A binder for the single-stranded DNA-binding protein of Corynebacterium faces a chemically mixed surface. The site's strands and loops set aromatic rings beside amides, hydroxyls and charged groups, so covering a greasy patch often means crowding a neighbor that needs a hydrogen bond.

The target sequence is: MLPKTEINGNAVADWQEGVTNNGTGYINGRVACNKNRRNQSDGSWETVAAFFVNVTWWNPPQGVTLPRKGDRVQTYGELSTQQFEDKTGAHRTSSQLTAAFVRTFPKQDKPKPQGGWEQQGRAAQQSAWNAQPDDDEPPF

The starting design, an 81-residue minibinder, is: SKYDLNNIAMPTTPVPGSDEVLVNLIPLPKDGDDDDDDDGDVDSDLDVNIGAVPKKLANDPAYREKLYDIAMAIFKRLLAQ

This is the structural model for those sequences.
């Protein structure tokens, strides 16, 4: 049984939404959590701990608020670790949360930025699909 | 730039009940810059979701090379802004 946890942090970038090929809707983004403390020896602030997690909320409600860069995010779900290799062959890990909910605290009530990360995400999705082999291509 | 655009992480998230995975593109810091105090104001527009793809395709070396080229082009443009 995977651990369940609450995550409170800030969105590192605008989150993205989509629908999988089998029709499952989602929102996805990365949250940074920092714990800071005043250093008693010089009075400066220092980060005591940091945690980064990629959050996915499957089948979110219609009209869900999509976190924007810097928004405060509160979420709860199942925590897991995925191992993968980067391009150099080095082993890396990614902390992932399958969210039961995502609550966003927008800094301001502004419209979505035009031409921002969401437009780049849609363009990247289109380019990635255009790079796929056609239907008669055997899987690799 | 504090990122090595030749080293893009592509972590995946399994899609429930499917052979698909979500793929994220995340540029990694340059070697020897791991002492950066990135306490929450990292240039955070550097995580792009490309959507769901079949797991077998996401693991295909030729497809991954195309994704690296796409990621480099995207991040070069975004970092030039």
């Amino acid at each position: 049984m995977l651990p369940k946890t609450e995550i409170n942090g800030n969105a590192v970038a605008d989150w993205q939404e989509g629908v999988t090929n089998n029709g499952t809707g989602y929102i996805n983004g990365r949250v940074a959590c920092n714990k800071n403390r005043r250093n008693q020896s010089d009075g400066s602030w220092e980060t005591v701990a940091a945690f980064f997690v990629n959050v996915t909320w499957w089948n979110p409600p219609q009209g869900v608020t999509l976190p924007r860069k810097g928004d405060r995010v509160q979420t709860y779900g199942e925590l897991s670790t995925q191992q993968f290799e980067d391009k150099t062959g080095a082993h890396r890990t990614s902390s992932q949360l399958t969210a039961a909910f995502v609550r966003t605290f927008p800094k301001q009530d502004k419209p979505k930025p035009q031409g921002g990360w969401e437009q780049q995400g849609r363009a990247a999705q289109q380019s990635a699909w255009n790079a796929q082999p056609d239907d008669d291509e055997p899987p690799f | 730039s504090k990122y090595d655009l030749n080293n893009i992480a592509m972590p995946t998230t399994p899609v429930p009940g499917s052979d698909e995975v979500l793929v994220n593109l995340i540029p990694l810091p340059k070697d020897g810059d791991d002492d950066d105090d990135d306490d929450g104001d990292v240039d955070s527009d550097l995580d792009v979701n490309i959507g769901a793809v079949p797991k077998k395709l996401a693991n295909d070396p030729a497809y991954r090379e195309k994704l690296y080229d796409i990621a480099m082009a995207i991040f070069k443009r975004l970092l030039a802004q």

All structures here are computed, as is every verdict on binding, and nothing is measured. Each variant is built on the current lead, which at first is the starting design.

The D45V and N49W variant shows reduced predicted binding. On the binder's third strand, Asn49 hydrogen-bonds to target Tyr26 and Asn28. Tryptophan spreads over target Gln16, Asn28, Gly29 and Asn54 but gives up those bonds, while the binder's new Val45 leans on target Phe52. The added packing may not repay the lost polar contacts, and neither swap is kept.

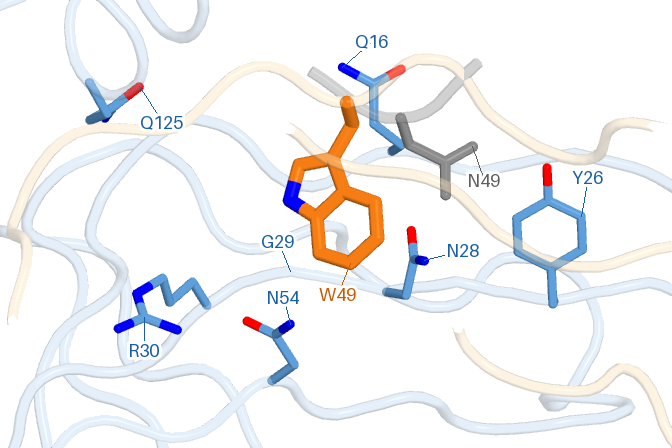
N49W near target Gln16, Tyr26 and Asn28, with the old side chain gray, the new one orange and target residues blue. In every panel, a dashed line is a polar contact in that particular model; some don't hold up in repeat predictions, and the text doesn't count them.

The predicted effect of T12D and L22V on binding is detrimental. Thr12, on the binder's first strand, hydrogen-bonds to target Gln82 and Gln96, whereas aspartate only grazes Gln82. On the second strand, Val22 retains leucine's contacts with target Tyr26 and Trp58, but the binder shifts position. The lost bonds are a plausible cause, and the lead stays unchanged.

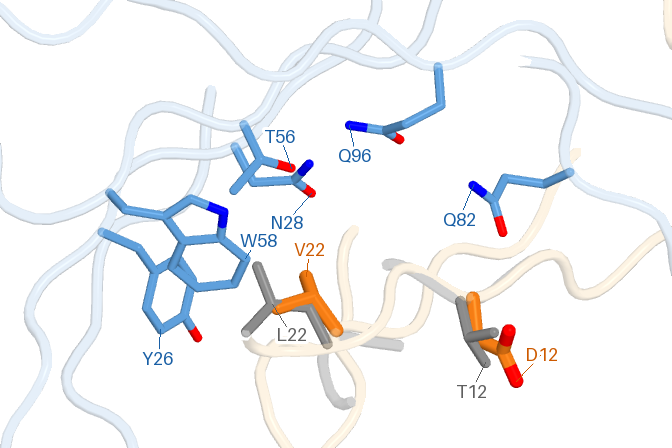
L22V and T12D with target Tyr26, Trp58, Gln82 and Gln96.

Placed in the current lead, N6Q, E20D, A52L and L78H shift predicted binding sharply downward and are dropped. In the lead, binder Glu20 hydrogen-bonds to target Asn21, Ala52 rests on target Thr20, and Leu78 meets target Trp117 and Gln120. A shorter acid or a bulkier residue at 52 might fit poorly, but the variant cannot be placed reliably enough to tell.

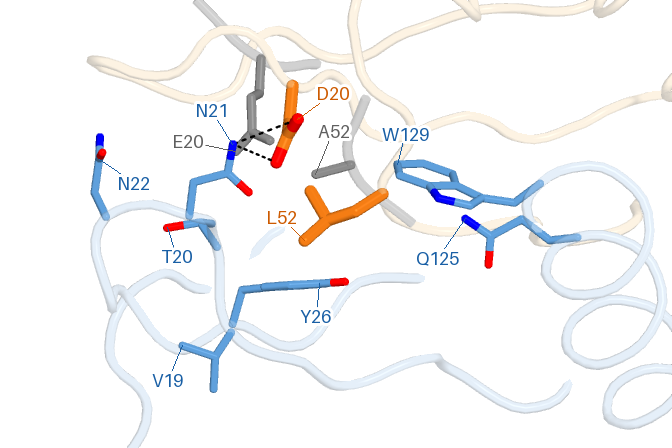
A52L and E20D beside target Thr20, Asn21 and Tyr26.

The P11Y and V15L variant shows greatly reduced predicted binding and is discarded. Both swaps enlarge binder loop residues: Pro11 sits against target Phe84 and Ser94, and Val15 against target Thr20 and Trp58. Crowding or the loss of proline's rigidity could matter, though no dependable complex emerges.

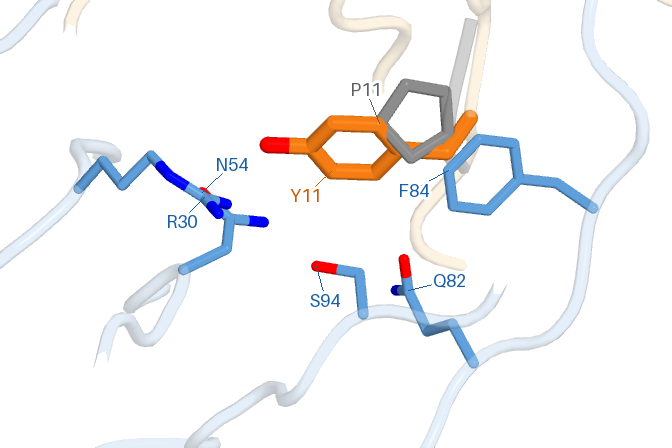
P11Y with target Gln82, Phe84 and Ser94.

The computed effect of G17S, L46F, I50V and I70K is strongly detrimental, so the lead stands. Binder Leu46, Ile50 and Ile70 originally contact the target's tail, between Trp117 and Ala128. The swaps resize or charge these greasy side chains, but without a trustworthy bound arrangement no single one can be blamed.

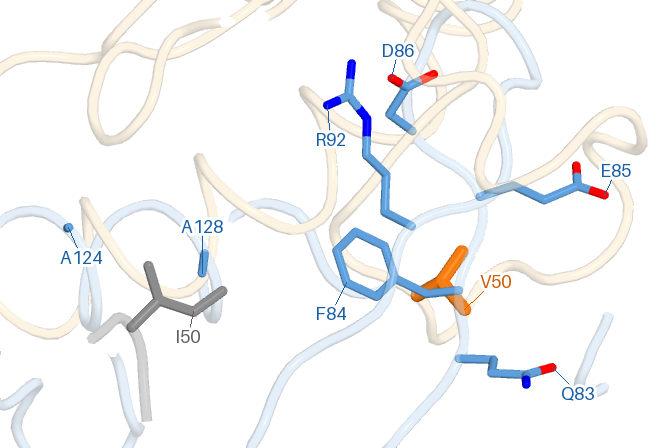
I50V, laid onto the earlier design's pose, with target Ala124 and Ala128.

Introducing L22H and L46I into the current lead lowers predicted binding steeply, and both are rejected. Binder Leu22 lies against target Tyr26 and Trp58, where polar histidine may be a poor substitute. The loop swap also reshapes the side chain that met target Trp117. The new contacts are too uncertain to separate these possibilities.

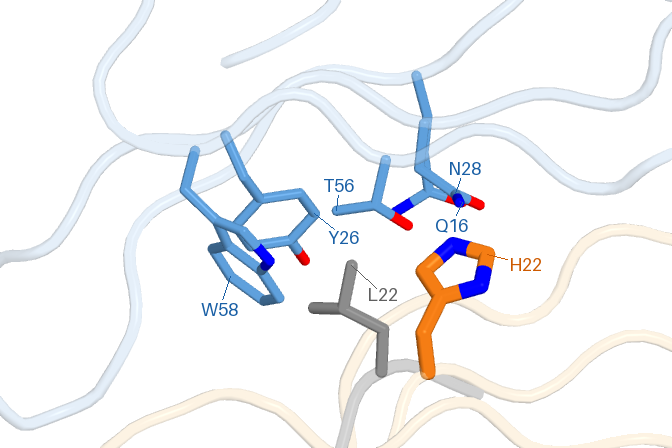
L22H among target Tyr26, Asn28 and Trp58.

The D47W and Y68Q variant shows improved predicted binding and becomes the current lead. Binder loop residue Asp47 rested only against target Arg30, while tryptophan covers target Ala13, Trp15, Gln16, Asn28, Gly29 and Arg30. A broad ring suits flat amide and guanidinium groups, making this the likelier source of the gain. It is not isolated, however, since Y68Q in the binder's second helix also loosens contact with target Lys87.

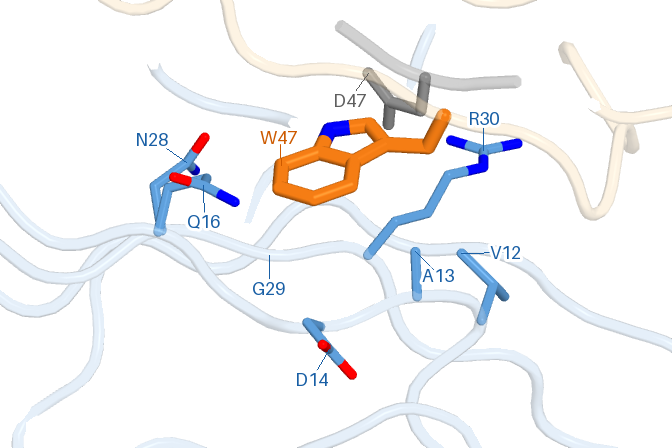
D47W with target Gln16, Asn28, Gly29 and Arg30.

The predicted effect of E20Q and K66W is neutral, and neither is carried forward. Binder Gln20 keeps a hydrogen bond to the backbone of target Asn21 but loses the one to its side chain. In the second helix, Trp66 abandons lysine's contacts with target Ala128 and Ala131. Neither original charge appears essential.

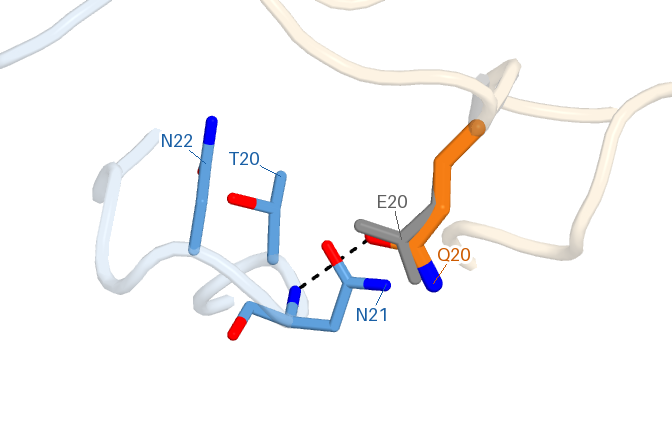
E20Q beside target Thr20, Asn21 and Asn22.

W47Q and A52L, placed in the current lead, make predicted binding far weaker and are dropped. No reliable complex results. Glutamine removes the binder's broad ring from the patch around target Gly29, an obvious suspect. Yet A52L, next to target Thr20, also appeared in an earlier steep decline and may share the blame.

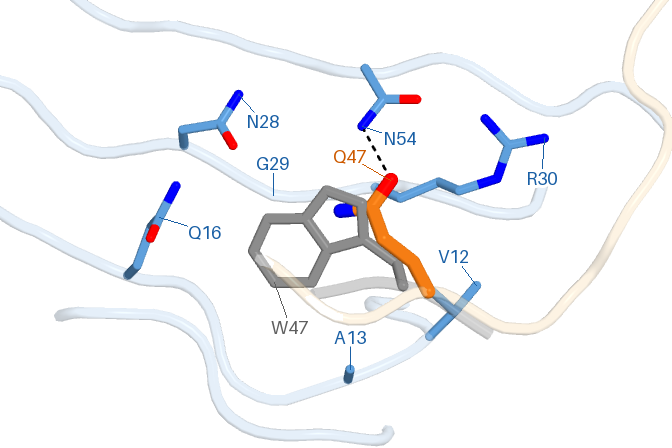
W47Q with target Gln16, Asn28, Gly29 and Arg30.

The P14I and R77Y variant shows essentially unchanged predicted binding, leaving the lead in place. Position 14 on the binder's first strand only brushes target Trp58 with either side chain. Binder helix residue Arg77 scarcely reaches target Gln120, and tyrosine finds no lasting partner. Both positions seem peripheral.

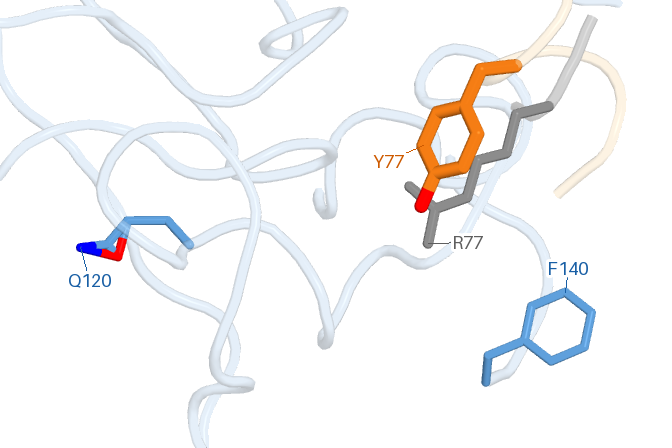
R77Y with target Gln120 and Phe140.

The modelled effect of P16D, D39F, E65D and L67W is severely detrimental, and none is kept. Binder Pro16 had covered target Trp58, and helix residue Leu67 had met target Ala128. A charge beside the ring or extra bulk on the helix could be costly, but the variant's placement is too uncertain to say.

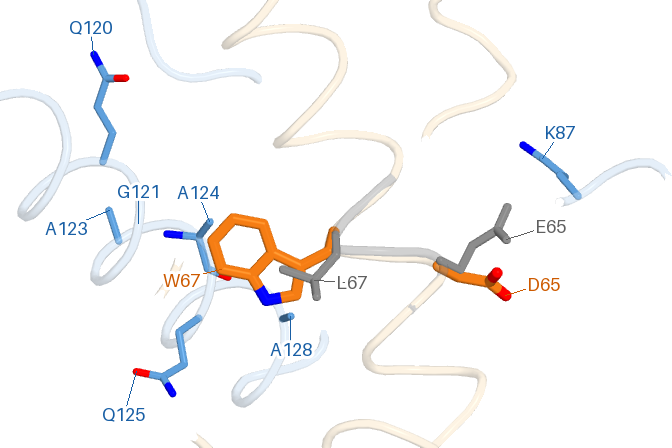
L67W and E65D, laid onto the earlier design's pose, with target Lys87, Ala124 and Ala128.

Adding G40D and R77K to the current lead leaves predicted binding about where it was, so they are not adopted. Binder loop residue Asp40 preserves glycine's backbone hydrogen bond with target Thr93 and adds contact with target His91 and Arg92. Binder Lys77 has no consistent partner. Here, touching more of the target brings no evident benefit.

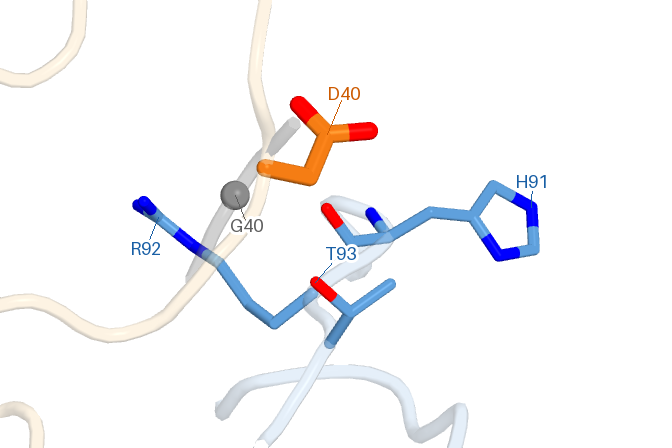
G40D alongside target His91, Arg92 and Thr93.

The D39T and S44Q variant shows reduced predicted binding and is set aside. Binder loop residue Ser44 had a backbone hydrogen bond to target Arg30, while glutamine merely skims target Val12 and Arg30. Binder Ile26 also loses that arginine. Since position 39 was hardly engaged, a looser hold on Arg30 is a reasonable explanation.

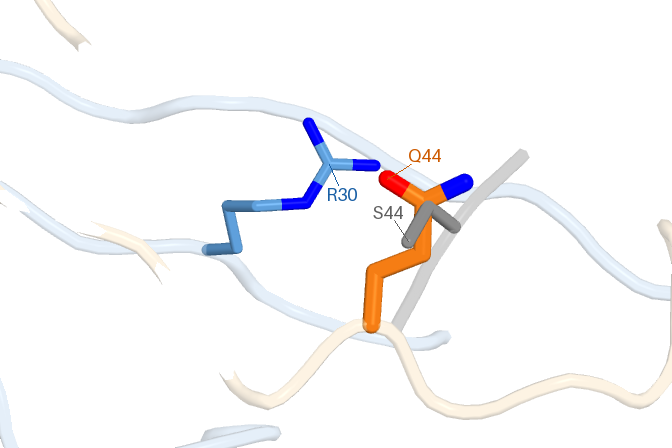
S44Q next to target Arg30.

The predicted effect of V42D and A52P is favorable, and this variant becomes the current lead. Binder loop residue Asp42 keeps valine's backbone hydrogen bonds with target Arg30 and Thr93, then adds a salt bridge to Arg30 and a hydrogen bond to target Ser94. A carboxylate complements both partners, which probably helps. Binder Pro52 stays on target Thr20, loses a backbone bond to target Gln125, and may contribute by stiffening its loop.

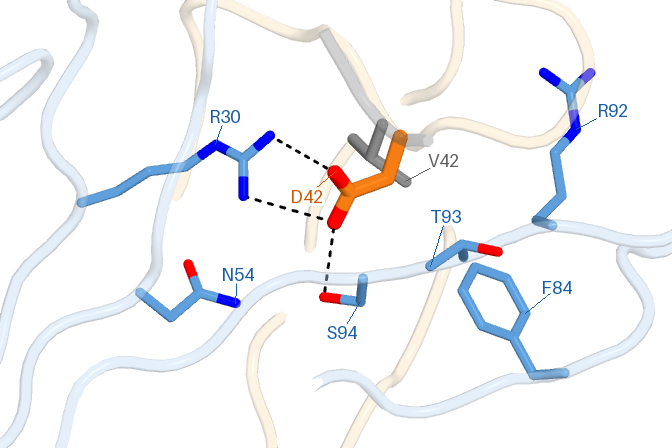
V42D with target Arg30, Phe84, Thr93 and Ser94.

Placed in the current lead, S18T, D35G, D43A and L78K shift predicted binding favorably, and all are kept. In the binder's loops, Ala43 replaces an acid against target Phe52, plausibly a better match for a nonpolar ring, while Thr18 and Gly35 make little or no contact. Helix residue Lys78 gives up leucine's contacts with target Trp117 and Gln120. The contacts explain this gain only partly.

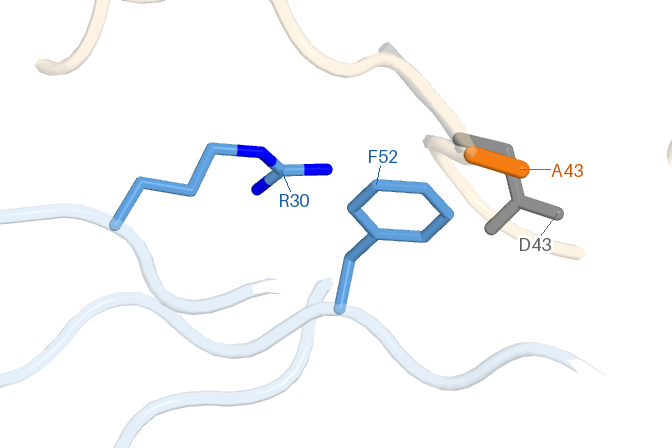
D43A with target Arg30 and Phe52.

The L28N and S44Y variant shows much weaker predicted binding and is rejected. Binder Asn28 trades leucine's packing on target Asp86 and Arg92 for a hydrogen bond to Arg92. Binder Tyr44 reaches target Phe52 but loses the backbone bond to target Arg30. The binder also moves, breaking backbone bonds from its Gly40 and Asp41 to target Thr93 and Arg92. Disturbing this loop probably outweighs the new contacts.

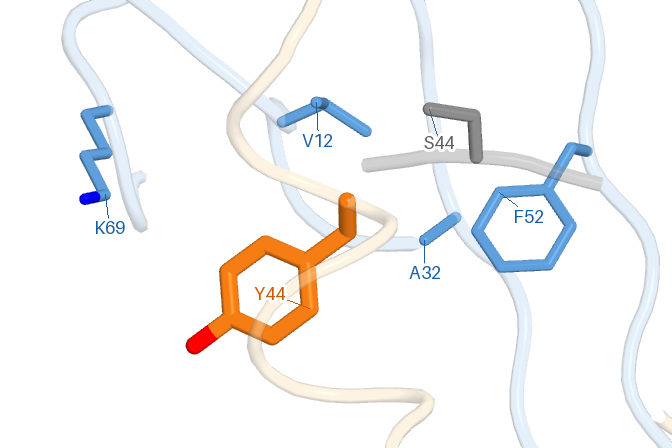
S44Y, with the old binder laid onto the new pose, near target Val12, Ala32 and Phe52.

The best design overall carries S18T, D35G, V42D, D43A, D47W, A52P, Y68Q and L78K. It is predicted to bind far better than the start, with a confidently modelled interface.

Its sequence is: SKYDLNNIAMPTTPVPGTDEVLVNLIPLPKDGDDGDDDDGDDASDLWVNIGPVPKKLANDPAYREKLQDIAMAIFKRKLAQ

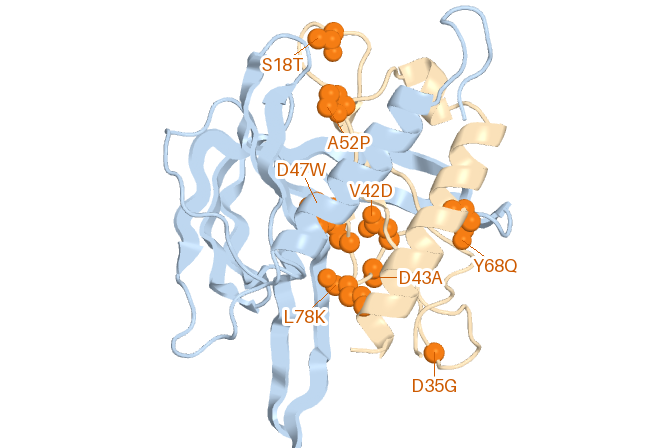
The final complex, with the target pale blue, the binder pale orange and side chains that differ from the start as orange spheres.

The predictions favor a binder that surrounds target Arg30, with a broad aromatic at binder position 47, a short acid at 42 and serine at 44. A small nonpolar residue at 43 appears to suit target Phe52, and backbone hydrogen bonds tie binder positions 40 to 42 to target Arg92 and Thr93. Because swaps always came in groups, these individual preferences remain inferences.

Elsewhere, the favored binder keeps nonpolar Val15, Pro16 and Leu22 on target Trp58, and Leu28 against target Asp86 and Arg92. Its Thr12 hydrogen-bonds to target Gln82 and Gln96, and its Asn49 to target Asn28. Contacts with the target's tail are absent from the final interface. The predictions argue against enlarging binder positions 11, 15 and 44, replacing Leu22 with valine or histidine, putting leucine at 52, or trading Asn49's hydrogen bonds for bulk.